Q: What is the starting design, and how does it sit on its target?

A: It is an antibody Fv against a helix-hairpin-helix DNA-binding motif class 1 domain-containing protein from Moraxella lincolnii.

Target: MVVIIATINAMLTYTPLMLTSLLKSDCMQYDEQHRPMVNINRADEATLTTLEGIGSSKAQAIILYREMFGGFANVDELAKVKGIGQKTVDNNRDRLSVID

Starting design: VH: EVQLVESGGGLIQPGGSLRLSCVVSGFTIRRYRISWIRQAPGKGLEWVSVINRAGKTYYADSVKGRFTISRDSSQNTLYLQMNSLRAEDTAVYYCARINGTLDAWGQGTLVTVSS VL: DIQMTQSPSPLSASVGDRVTITCQASQDIDNHLNWYQQKPGKAPKLLIHDASNLQAGVPSRFSGSGSGTDFTFTISSLQPEDIATYYCQQDETPYWTFGGGTKVEIK

Here is the predicted structure of the unmutated complex.
Amino acid sequence: MVVIIATINAMLTYTPLMLTSLLKSDCMQYDEQHRPMVNINRADEATLTTLEGIGSSKAQAIILYREMFGGFANVDELAKVKGIGQKTVDNNRDRLSVID
Amino acid sequence: EVQLVESGGGLIQPGGSLRLSCVVSGFTIRRYRISWIRQAPGKGLEWVSVINRAGKTYYADSVKGRFTISRDSSQNTLYLQMNSLRAEDTAVYYCARINGTLDAWGQGTLVTVSS
Amino acid sequence: DIQMTQSPSPLSASVGDRVTITCQASQDIDNHLNWYQQKPGKAPKLLIHDASNLQAGVPSRFSGSGSGTDFTFTISSLQPEDIATYYCQQDETPYWTFGGGTKVEIK
């Protein structure tokens, strides 16, 4: 999924492919994956809940975890948070960061 | 190539003080939580203290008020200042990196508190 | 504090035996339970994290299971090099605790 994020950025410079996608109207749905990065060490609850599978309860758990342990060393550490597994991390990998 | 190397252990009398050092390489000490764990001769593992990424510290009840964990990011070094040492503090002291879990350990340094 | 009760200790078994070690937490720790192997004179080595996840490079004969308060560590076929003391450890809170250890011996 990280490769797809880099590919999405490259797709914004892929003028020939963008023209083809615009003709099929698929470009608008694919642009959905270009959503802002979420820094899990700094984001507020509202921002965290924009992640797939992360509601208010899990967002609060993320905030509690980073306060208790001084932040996440990498995005995979998110799976240590109560109720969050590796699948949830992988599903959101293209939007997750631990630095600005 | 992650390495942690403890030093500063030795023989000390009850009531004395000692400072342990743990020099790390292969990673930047500030990026991870780092812990001290000890093991009395012939006994099990006992967690002692941890410093988190933000510099917040936690201590086992048995050492609280007597031990201070700290780090020097410029020297990639963790410290444990041990004051008011007691016979029950006799142990091999390990430093260990937390990358989710304790995934890398030093070989330990022996502290003996005896008259 | 979360107390970790580990059994049996010690444990004697033959090469090829299935070995089972249990760990019980005094309160719910979800899956935040790790298993370490310590050979004589050496630092502990992480084998299993988060109850059931095998650390890279660890032989597949090692496994873990459980959640909540009751956890199990298994060696499916004991090998001579598995002589060691095994520890469980909770990391649910910043105040970590280890089990008392299980010394595994070959008879």

All structures and changes in binding described here are computed, not measured. Numbering is sequential along each chain.

Heavy-chain Y32, R33, N52 and R53 lie along the target's F69 to A73. Heavy-chain R33 also pairs with target E77, while Y58 hydrogen-bonds to the target's M68 backbone and N99 to its N74. Light-chain P94 rests against target M68 and F69, and light-chain D50 and D91 form salt bridges with target K80.

Q: What does heavy-chain A54->R + N99->S do?

A: It is predicted to improve binding and becomes the parent sequence, the best so far, on which further replacements are made. In CDR-H2, A54 only grazes target G70; arginine lies against it and forms a salt bridge with target E67, despite the like charge of target R66 nearby. Serine gives up the hydrogen bond to target N74, so the new bridge is the likelier source of the gain.

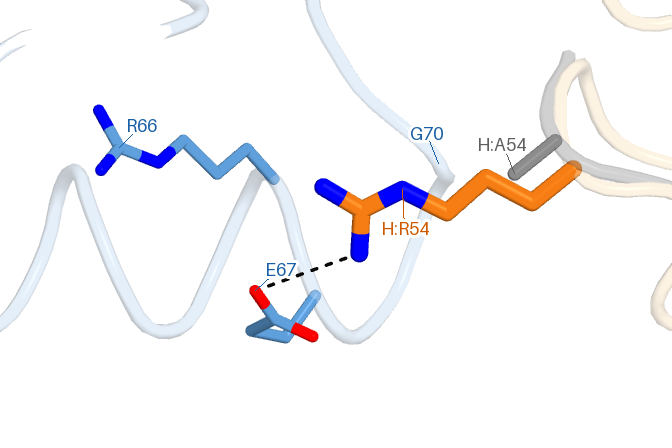
Heavy-chain A54->R beside target R66, E67 and G70, with the old side chain gray, the new one orange and target residues blue. Dashes in these pictures mark polar contacts in a single prediction; the text counts only contacts that most of the models share.

Q: And light-chain T93->A + P94->T?

A: The predicted effect is negative, and no reliable binding arrangement emerges. In the parent's CDR-L3, T93 skims target F69 while P94 sits against M68 and F69. Proline's rigid, nonpolar ring may suit that greasy patch better than threonine.

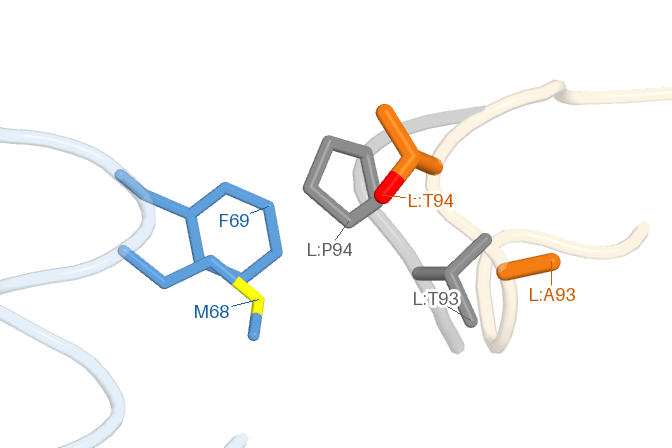
Light-chain T93->A + P94->T with target M68 and F69.

Q: How does heavy-chain N52->G + R54->L fare?

A: It is predicted to bind far more weakly, with its placement uncertain. Glycine removes the side chain lying against target F69 and G70, and leucine cannot form a salt bridge with target E67. Either loss could matter.

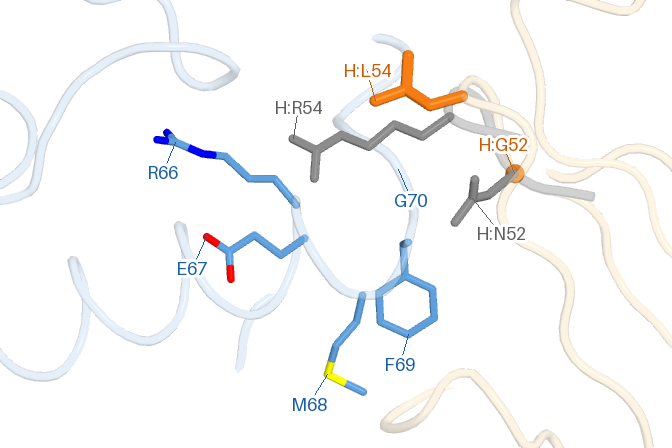
Heavy-chain N52->G + R54->L with target R66 through G70.

Q: What about heavy-chain N52->H + R54->K?

A: This is predicted to impair binding severely, again without a dependable pose. Lysine keeps the positive charge but lacks arginine's flat, multi-pronged tip for engaging target E67, and histidine may fit poorly against target F69 and G70.

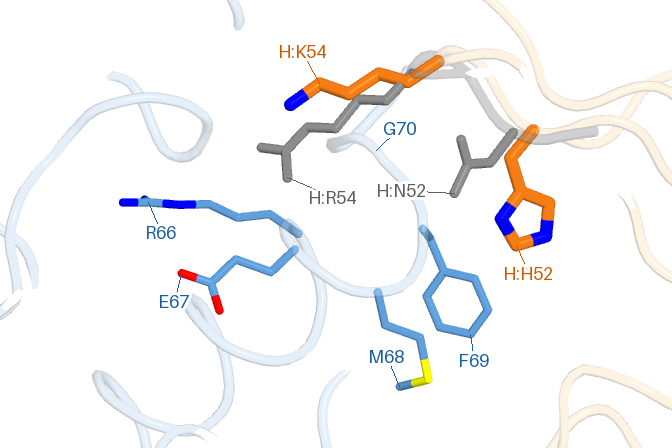
Heavy-chain N52->H + R54->K with target R66 through G70.

Q: What follows from heavy-chain R53->N + Y58->F + S99->R?

A: The predicted effect is strongly negative, and the new contacts cannot be trusted. In the parent, R53 hydrogen-bonds to the target backbone at G70 and F72, and Y58 at M68. Asparagine has less reach, phenylalanine lacks the hydroxyl, and arginine adds bulk near target N74 and E77.

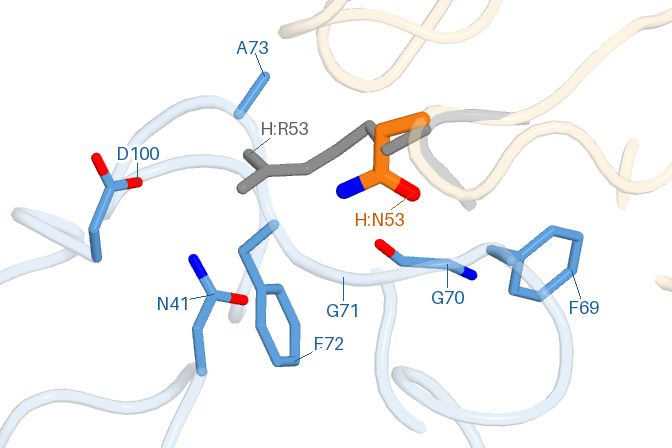
Heavy-chain R53->N, laid onto the parent's pose, with target N41, F69 through A73, and D100.

Q: Where does heavy-chain Y32->F + Y58->N lead?

A: It is predicted to diminish binding. Phenylalanine still meets target A73, but asparagine loses tyrosine's hydrogen bond to the target's M68 backbone, making position 58 the likelier cause. Added contacts to target K80 from light-chain N34 and D91 apparently do not compensate.

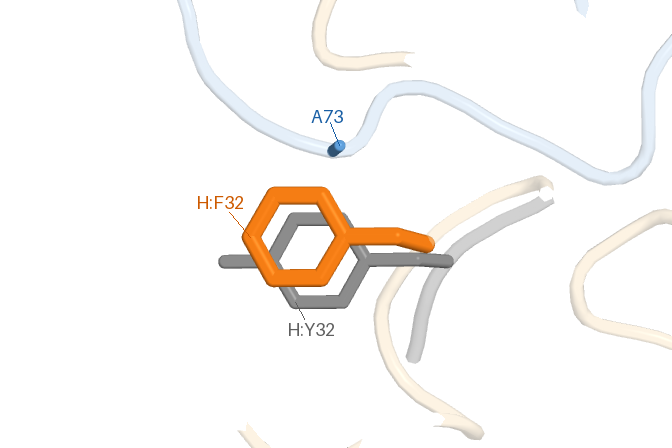
Heavy-chain Y32->F beside target A73.

Q: And heavy-chain Y58->W + S99->W?

A: This variant is predicted to bind much more weakly and finds no convincing position. It removes the hydroxyl suited to the target's M68 backbone and puts a large ring beside target N74 and E77, where room may be limited.

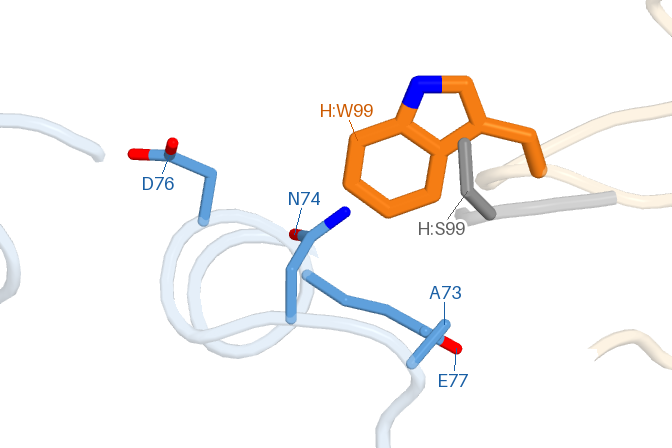
Heavy-chain S99->W with target A73, N74, D76 and E77.

Q: What of heavy-chain R53->H + G100->Y with light-chain T93->I?

A: The step is predicted to diminish binding sharply, leaving the pose unresolved. Histidine probably cannot reproduce arginine's bonds to the target's G70 and F72 backbone. The other replacements enlarge residues that only brush the target, G100 at E77 and K80 and T93 at F69, and may also contribute.

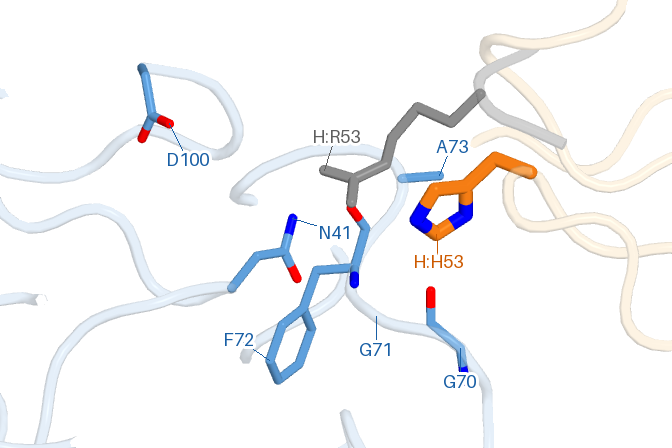
Heavy-chain R53->H with target N41, G70 through A73, and D100.

Q: How about heavy-chain N52->D with light-chain E92->Y?

A: The pair is predicted to boost binding and becomes the parent sequence. Aspartate is about asparagine's size but touches target F69 and G70 more lightly here. Tyrosine grazes target M68 and F69, where glutamate grazes only F69. These faint contacts do not explain the gain.

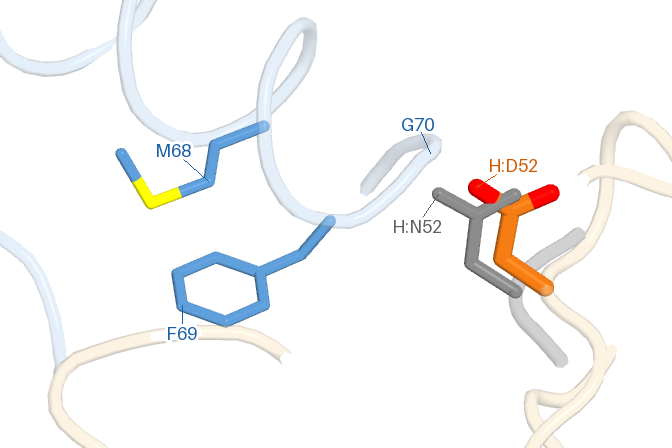
Heavy-chain N52->D with target M68, F69 and G70.

Q: What happens with heavy-chain G100->R and light-chain L33->V + W96->L?

A: The design is predicted to bind more tightly, and all three replacements carry forward. In CDR-H3, glycine hardly reaches target E77 and K80, whereas the long arginine lies against K80 and hydrogen-bonds to target Q86. That plausibly explains the gain, although the light-chain positions, with no lasting target contact before or after, could act indirectly.

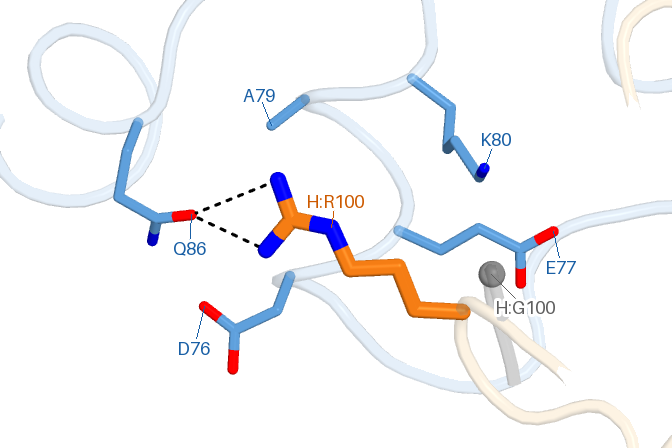
Heavy-chain G100->R with target D76, E77, A79, K80 and Q86.

Q: And heavy-chain I98->P with light-chain Y92->N?

A: These are predicted to impair binding. Proline loses isoleucine's slight touch on target A73, while asparagine skims target M68 and F69 as tyrosine does. Heavy-chain R33 and R54 gain bonds to the target backbone, but R53 loses its bond to target F72. Proline may distort CDR-H3, though the contacts leave the cause open.

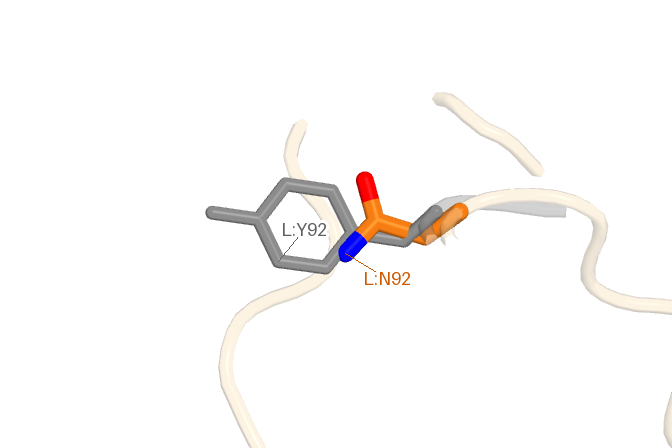
Light-chain Y92->N, with no target residue close enough to be drawn.

Q: What does heavy-chain Y58->L with light-chain D91->G do?

A: Its predicted effect is heavily negative, with no credible pose. Leucine cannot hydrogen-bond to the target's M68 backbone, and glycine removes one of the carboxylates holding target K80, so two polar anchors go at once.

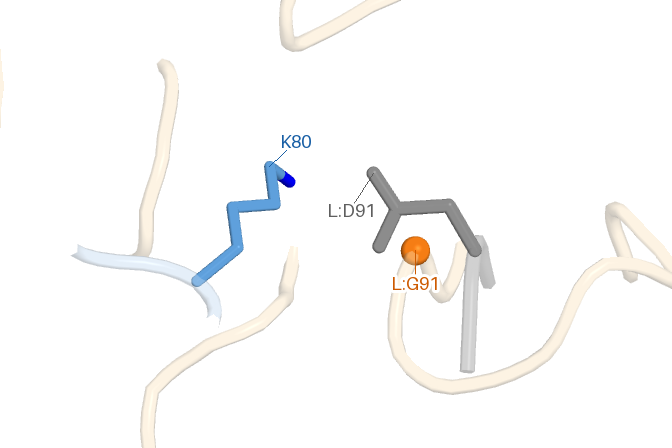
Light-chain D91->G beside target K80.

Q: How does heavy-chain D52->G + R54->K compare?

A: It is predicted to bind far more weakly. Aspartate rests against target F69 and G70 in the current parent, and glycine loses that contact. Lysine merely brushes target G70 and makes no bridge to E67, suggesting that charge alone is insufficient. A new backbone hydrogen bond from heavy-chain R100 to target K80 does not offset this.

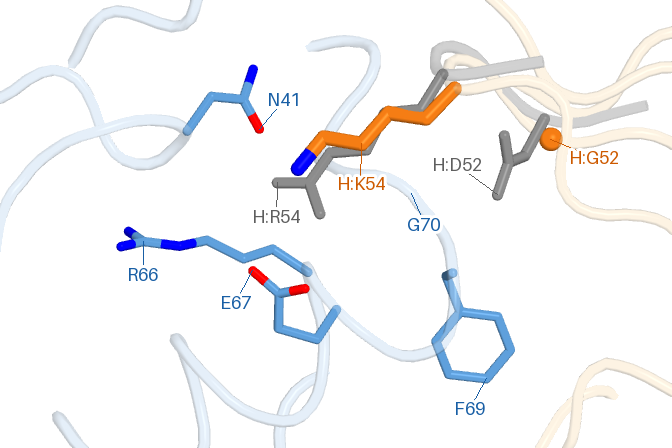
Heavy-chain D52->G + R54->K with target N41, R66, E67, F69 and G70.

Q: What about heavy-chain I98->V + T101->G?

A: The predicted effect is positive, making this the parent sequence. Position 98 shifts its light touch from target A73 to E77, and position 101 stops brushing target K80. Between them, heavy-chain S99 now hydrogen-bonds to target N74 and E77, while heavy-chain R33 loses its E77 bridge. Smaller neighbours may let the serine settle into place.

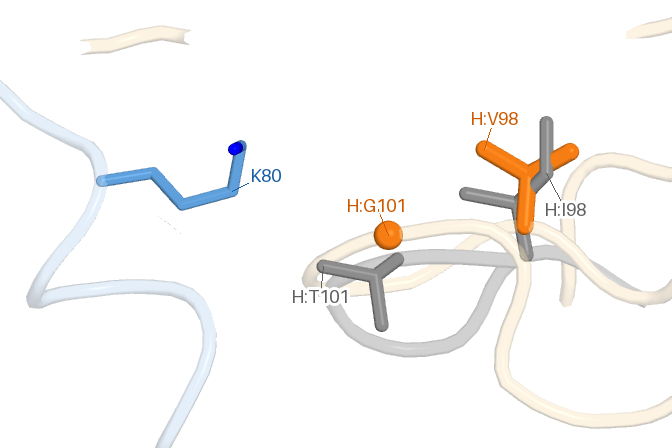
Heavy-chain I98->V + T101->G with target K80.

Q: And heavy-chain S99->T with light-chain P94->M?

A: This is predicted to impair binding greatly. Threonine loses both hydrogen bonds to target N74 and E77, perhaps because its methyl group gets in the way. Methionine keeps target F69 but loses M68, and heavy-chain D52 slips off F69. Gains elsewhere, including the restored bridge from heavy-chain R33 to target E77, fall short.

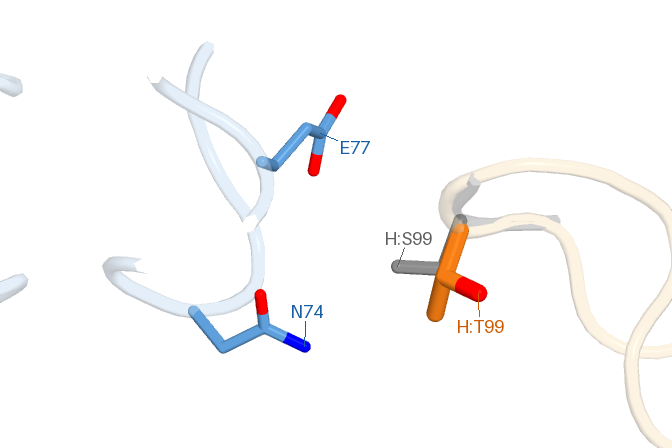
Heavy-chain S99->T with target N74 and E77.

Q: What comes of heavy-chain D52->E + S99->K?

A: The variant is predicted to bind much more weakly, and its placement is unreliable. Both side chains lengthen where short ones already fit, against target F69 and G70 and between target N74 and E77. Crowding could outweigh any attraction between lysine and E77.

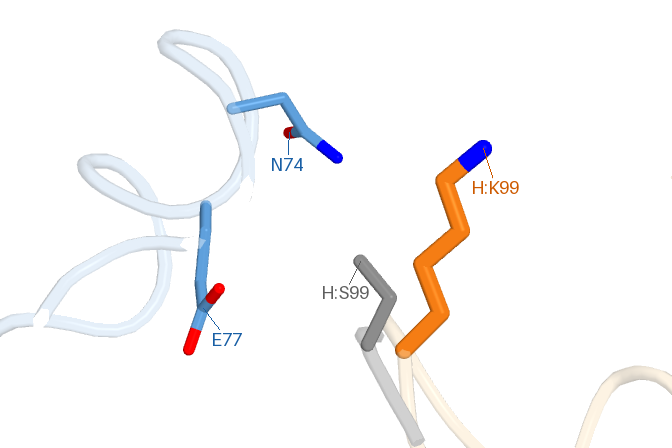
Heavy-chain S99->K with target N74 and E77.

Q: Which design is best overall?

A: The one carrying heavy-chain N52->D + A54->R + I98->V + N99->S + G100->R + T101->G and light-chain L33->V + E92->Y + W96->L. It is predicted to bind far more tightly than the start, with a confidently modelled interface.

Final design: VH: EVQLVESGGGLIQPGGSLRLSCVVSGFTIRRYRISWIRQAPGKGLEWVSVIDRRGKTYYADSVKGRFTISRDSSQNTLYLQMNSLRAEDTAVYYCARVSRGLDAWGQGTLVTVSS VL: DIQMTQSPSPLSASVGDRVTITCQASQDIDNHVNWYQQKPGKAPKLLIHDASNLQAGVPSRFSGSGSGTDFTFTISSLQPEDIATYYCQQDYTPYLTFGGGTKVEIK

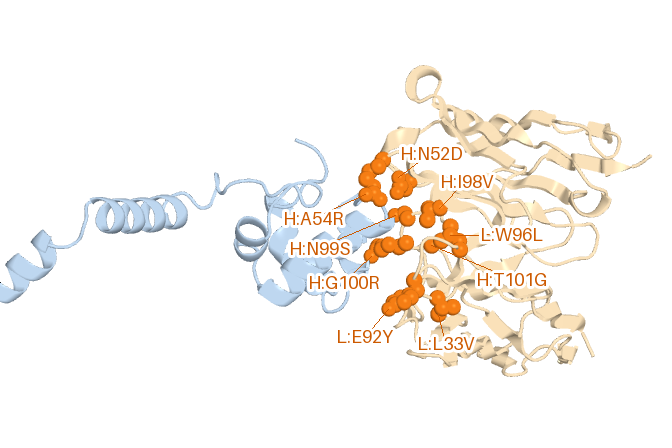
The final complex, with the target pale blue, the binder pale orange and side chains that differ from the start as orange spheres.

Q: What does this target want from a binder?

A: Since replacements come in groups, single positions are judged by inference. Along the target's E67 to A73, the predictions favor heavy-chain arginines at 53, for backbone hydrogen bonds, and at 54, for E67. They favor a compact aspartate at heavy-chain 52, an aromatic ring at 32, tyrosine at 58, and light-chain proline at 94 against target M68 and F69.

Target N74 and E77 suit a small serine at heavy-chain 99, with modest neighbours at 98 and 101, while arginine at 100 reaches target Q86. Light-chain aspartates answer the target's lysines, D50 and D91 at K80 and D30 at K82.

The predictions disfavor replacing the CDR-H2 arginines, even with lysine at 54, deleting or enlarging the side chain at heavy-chain 52, adding bulk at heavy-chain 99, and giving up heavy-chain Y58 or light-chain D91 or P94.